A binder for this site has to cover exposed hydrophobic side chains on a strand while satisfying the backbone polar groups and the mixed charges around them. The target was a gene transfer agent (GTA) like protein from Nitrobacteraceae, possibly just one domain of it, and the binder was a 74-residue helical minibinder. All structures and binding effects described here were predicted by computation, and none was measured.

Target sequence: MSAAHTAFFGDAEYTFRLTPALIVELEQKCGPIGLICHRVFNRQFAQSDISETIRLGLIGGGTDPKRAASLIAAYVADRPFAETWPIAAKTLERAWFGAPTHEEAKTT

Starting binder sequence: SKKAQKSLRNYFYKNKEEIEKLAKYLKDKNEEGKKFAEKFEKAKKFFESKPDEFTEEQEEEFKKFIYDFQSLVQ

In the starting model, helices 1 and 3 of the binder met around target F8, which touched binder S7, L8, Y11, K63, I66, Y67 and Q70. Binder S7, K63, Y67 and Q70 also made hydrogen bonds to the target backbone between F8 and D11. Salt bridges joined binder K14 to target E13 and binder E60 to target R79. Every change below was made in the binder, on the best design so far.

Trial 1 made K64Y, and the variant showed much poorer predicted binding. In helix 3, K64 had only grazed target R79 and E83. The tyrosine hydrogen-bonded to both and packed against E83, while binder K63 lost its hydrogen bond to the backbone of target G10. A bulky ring beside this charged pair may have disturbed the seating of the helix, although the contacts alone did not explain so large a drop.

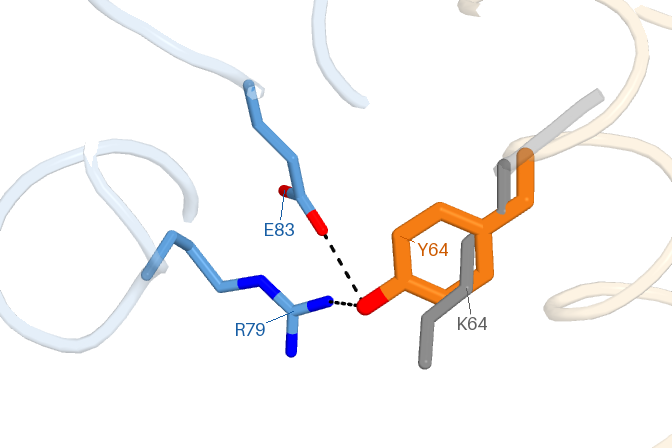
K64Y beside target R79 and E83, with the old side chain in gray, the new one in orange and target residues in blue. Only one of the repeated predictions is pictured each time, with dashes for its possible hydrogen bonds; the discussion ignores those that don't recur across predictions.

Trial 2 made Y67F, which the model suggested left affinity far lower than before. Y67, in helix 3, had packed against target F8, F9 and E83 and hydrogen-bonded to the backbone of G10. With phenylalanine, the binder could no longer be placed reliably. The two side chains differ only by a hydroxyl, so that group probably anchored the ring to the target backbone in a way that hydrophobic packing could not replace.

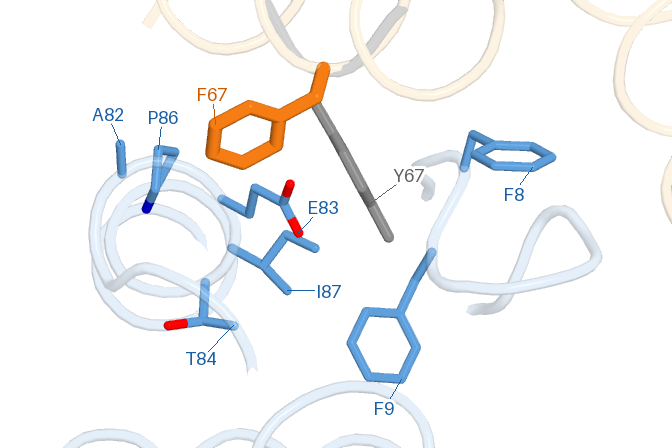
Y67F laid onto the earlier pose, near target F8, F9 and E83.

Trial 3 made S7G, and the model said it strengthened the interface. In helix 1, S7 had packed against target F8 and A12 and hydrogen-bonded to the backbone of D11, whereas glycine only brushed F8 and D11. Binder K63 also gave up its contacts with target F8 and G10 and lay near the like charge of R79. These losses did not account for a gain. One possibility is that removing the side chain let the helix sit more comfortably against the target. S7G was carried forward.

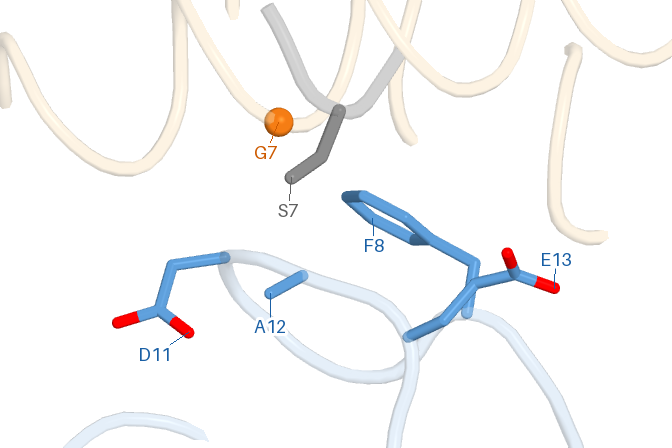
S7G next to target F8, D11, A12 and E13.

Trial 4 made K63F, which lowered predicted binding. The helix 3 lysine had been close to target R79, and phenylalanine removed that like-charge pairing while packing against target F8, G10 and Y75. Across the interface, binder A4 moved from target D11 to Y75. That shift suggested the ring had been accommodated at some cost to the fit of helix 1. The change was dropped.

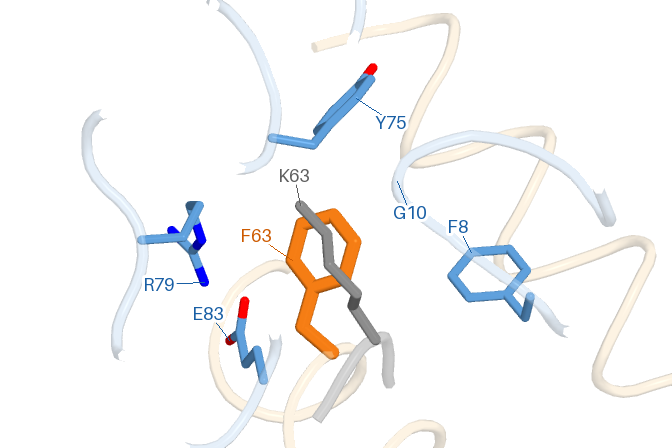
K63F among target F8, G10, Y75, R79 and E83.

Trial 5 swapped in A4N/Y11H/Y67Q/Q70R, giving what was predicted to be a much weaker binder. No dependable pose emerged. A4 had rested on target D11, Y11 on target F8 and E13, and Y67 and Q70 had each combined packing on target F8 with a backbone hydrogen bond. Losing the tyrosine at binder position 67 could have been enough, given trial 2, but the four effects could not be separated.

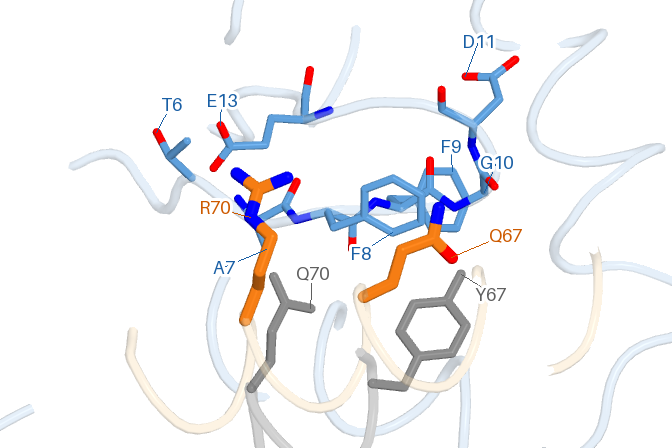
Y67Q and Q70R laid onto the earlier pose, along target A7, F8, F9 and G10.

Trial 6 made A4S/Y11M/E60L/Q74L, and this variant showed far poorer predicted binding. Its position on the target was uncertain. The changes altered the small side chain against target D11 and removed the aromatic ring against target F8 and E13. They also put leucines where polar residues had met target R79 and K90. Leucine cannot pair with those charges, which may have contributed, but no single change could be blamed.

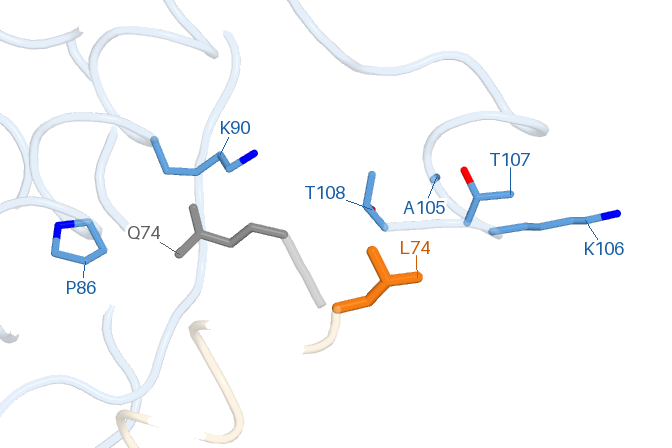
Q74L laid onto the earlier pose, near target P86 and K90.

Trial 7 made S1A/E60L/Y67W/S71H, and the model suggested that affinity fell steeply. The complex was too uncertain for new contacts to be assigned. Binder S1 and S71 had made only glancing contact with target Y75 and P86, while E60 had formed the salt bridge to target R79. Tryptophan is larger than tyrosine and holds its hydrogen-bond donor elsewhere, so a failure to reproduce the bond from binder Y67 to target G10 was a plausible, unisolated cause.

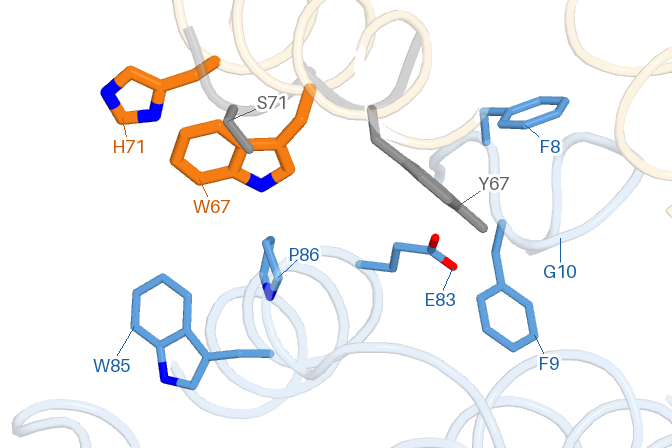
Y67W and S71H near target F8, F9, G10, E83 and P86.

Trial 8 made F62G, and the model said the interface stayed essentially intact. This helix 3 position had no consistent contact with the target before or after, which probably explained the tolerance. Replacing a large hydrophobic residue with glycine can destabilize a helical fold, however, and this result said little about that risk. F62 was kept.

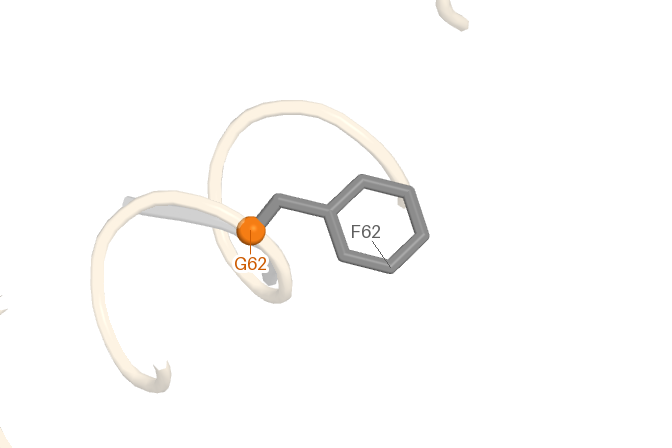
F62G, with no target residue close enough to be drawn.

Trial 9 made K50S, which kept predicted binding about steady. The residue lay in a binder loop, where neither lysine nor serine engaged the target. Its positive charge appeared to contribute little, and the change was not adopted.

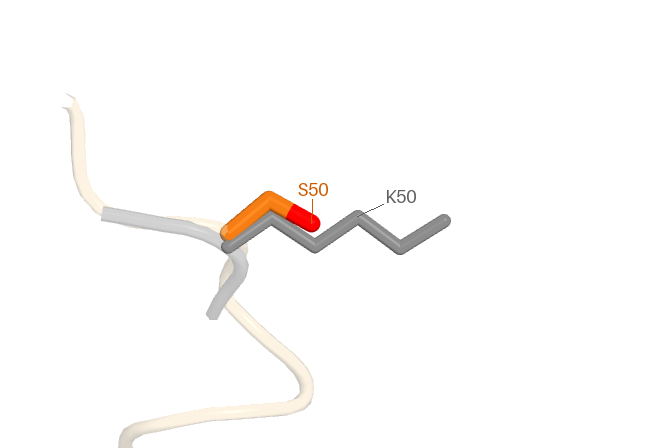
K50S, with no target residue within drawing range.

Trial 10 swapped in G7S/K27E/F54Y/E60D, leaving a weaker binder in the prediction. The restored serine again touched target A12 and hydrogen-bonded to the backbone of D11, and binder K63 recovered its contacts with target F8 and G10. Binder D60 kept the salt bridge to target R79, while positions 27 and 54 stayed off the interface. The result agreed with the preference for glycine in trial 3, though the other three changes could have shared in the loss.

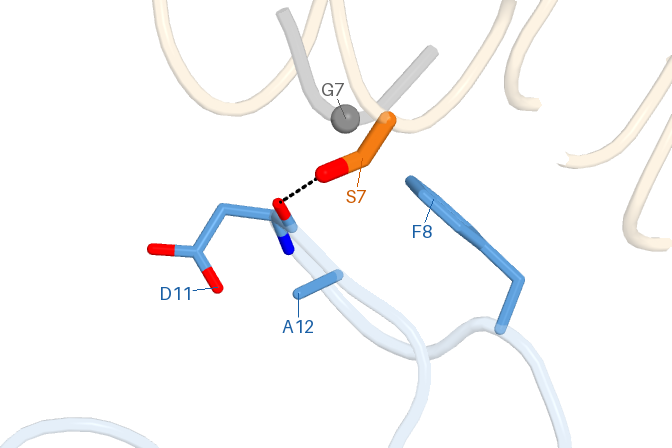
G7S beside target F8, D11 and A12.

Trial 11 made Q74N, and the variant showed roughly unchanged predicted binding. At the end of the binder, just beyond helix 3, both amides packed against target K90. This peripheral contact seemed able to absorb the loss of one methylene group. Q74 was retained.

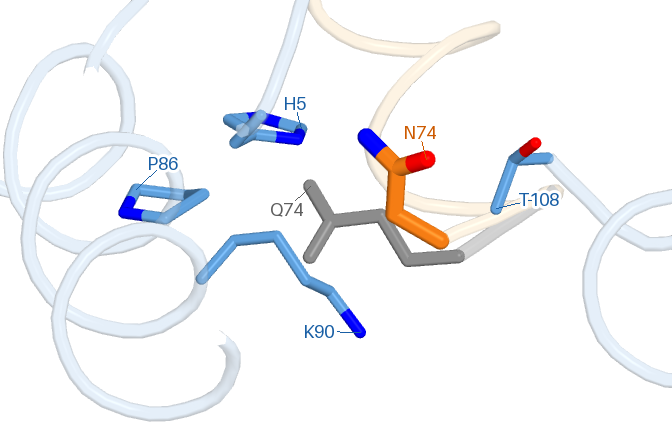
Q74N near target H5, P86, K90 and T108.

Trial 12 made Q70H, which the model suggested left affinity far below that of the best design so far. In helix 3, Q70 had packed against target A7 and F8 and hydrogen-bonded to the backbone of F8. Histidine lost that bond and only skimmed target A7, F8, P86 and I87. Binder Y67 also came off target F8 and binder K3 off D11, while binder K63 gained contact with F8 and Q74 with target W85 and P86. The flexible amide probably reached the strand backbone in a way that the shorter, stiffer imidazole could not.

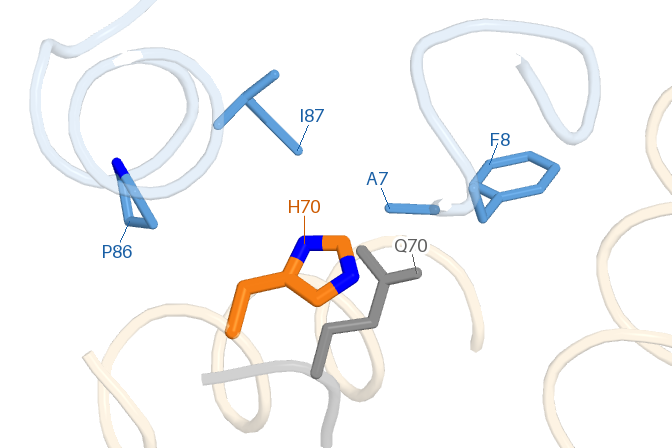
Q70H between target A7, F8, P86 and I87.

Trial 13 made E60Q, and the model said the interface remained about as strong. The helix 3 glutamate had formed a salt bridge with target R79 but also sat close to the negative E83. Glutamine hydrogen-bonded to R79 without that repulsion, so the lost attraction and the relief may have roughly cancelled. E60 stayed in place.

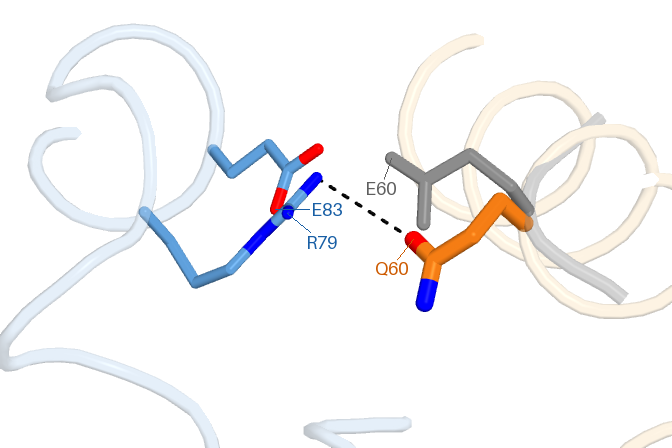
E60Q facing target R79 and E83.

Trial 14 made S1K/L8G/Y11H/S71H, and here predicted binding dropped sharply. The model found no trustworthy placement. Binder S1 and S71 had been marginal contacts, but L8 and Y11 had formed the helix 1 side of the enclosure around target F8. Removing one side chain and making the other smaller and more polar probably left that ring poorly covered, although neither change was tested alone.

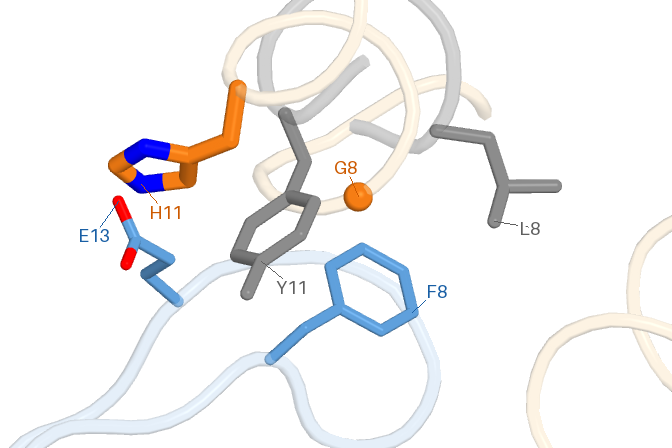
Y11H and L8G laid onto the earlier pose, near target F8 and E13.

Trial 15 swapped in K3R/L8I/Y25R/V73A, producing a binder predicted to be stronger. In helix 1, R3 kept the contact with target D11 and added packing against target R67, despite their like charges. Arginines can stack through their flat guanidinium groups, which may have made that pairing acceptable. Binder I8 preserved hydrophobic contact with target F8, position 25 stayed away from the target, and A73 lost the faint contact that valine had made with target T108. The gain could not be assigned to one change, and all four were carried forward.

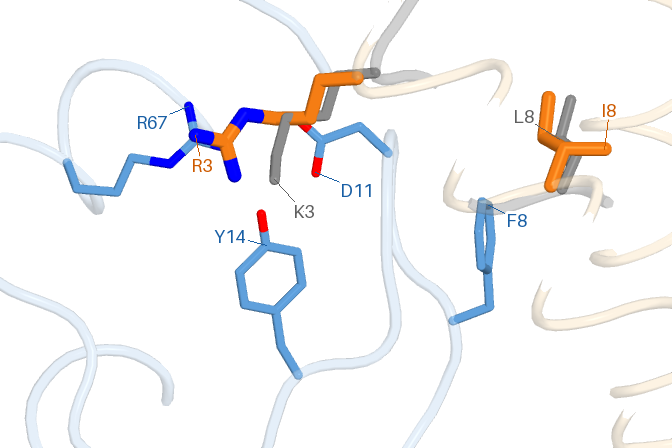
K3R and L8I near target F8, D11, Y14 and R67.

Trial 16 made G7E/Y11L/E60D/I66M, and the variant showed much poorer predicted binding. The binder shifted on the target. Its L11 still packed against target F8 and E13, and M66 against F8, but E7 only grazed target A12 and E13, and D60 no longer reached R79. Binder R3 and A4 left target D11, while binder K63 and Q74 picked up target F8 and P86. A glutamate placed near acidic D11 and E13 may have pushed helix 1 away. Since D60 had held its salt bridge in trial 10, its loss here may have followed from the shift.

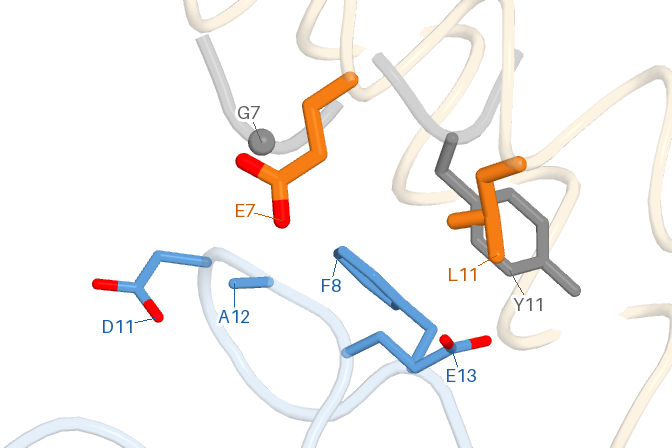
Y11L and G7E near target F8, D11, A12 and E13.

Trial 17 made F12W, and the model suggested that affinity stayed about where it was. Although this helix 1 residue was next to binder Y11, neither phenylalanine nor tryptophan made lasting contact with the target. The larger ring apparently added nothing to the interface and was not kept.

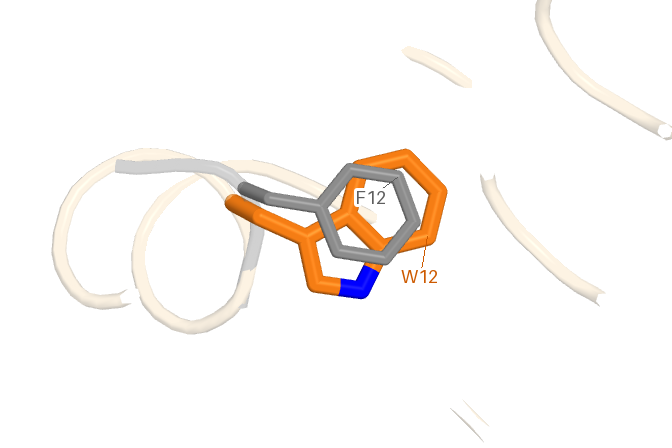
F12W, with no target residue near enough to be shown.

Trial 18 made T55S, which the model said left the interface much as before. Both residues sat in a binder loop without engaging the target, so removing a methyl group there probably mattered little. T55 was retained.

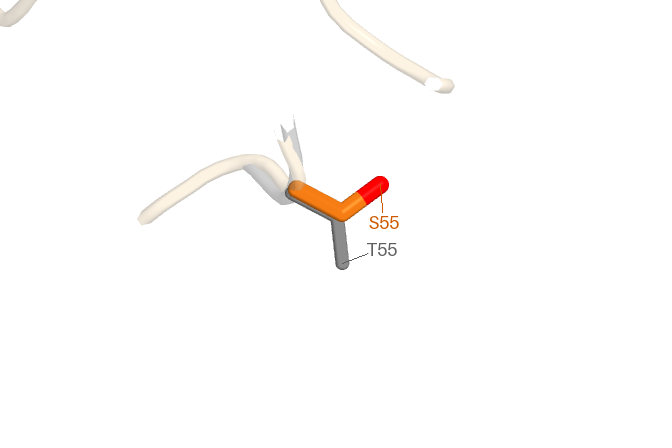
T55S, with no target residue close enough to appear.

The best design overall came from trial 15 and differed from the start by K3R/S7G/L8I/Y25R/V73A. It was predicted to bind better than the starting design, and its interface was modelled with confidence.

Final binder sequence: SKRAQKGIRNYFYKNKEEIEKLAKRLKDKNEEGKKFAEKFEKAKKFFESKPDEFTEEQEEEFKKFIYDFQSLAQ

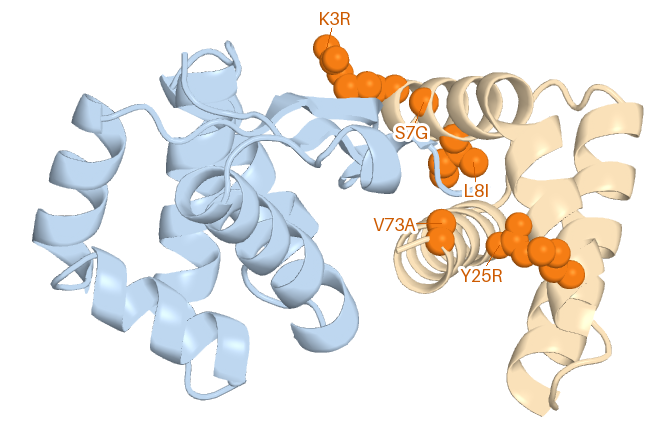
The whole final complex, with the target in pale blue, the binder in pale orange and the side chains that differ from the start as orange spheres.

The predictions favored a binder that enclosed target F8 and hydrogen-bonded to the backbone around it. The clearest requirements were in helix 3, with tyrosine at binder position 67 bonding to target G10 and glutamine at 70 bonding to target F8. Binder I8, Y11 and I66 completed the hydrophobic enclosure, though none was varied alone. Glycine was favored over serine at binder position 7, and the best design placed R3 and A4 against target D11.

At the edges, the predictions accepted glutamate or glutamine at binder position 60 opposite target R79, and either amide at 74 against target K90. The salt bridge from binder K14 to target E13 persisted but was not tested. The predictions argued against removing the hydroxyl of binder Y67, putting histidine at 70, or replacing the lysines at 63 and 64 with the aromatic residues tried, even where those added contacts. Single changes away from the interface made little difference to predicted binding.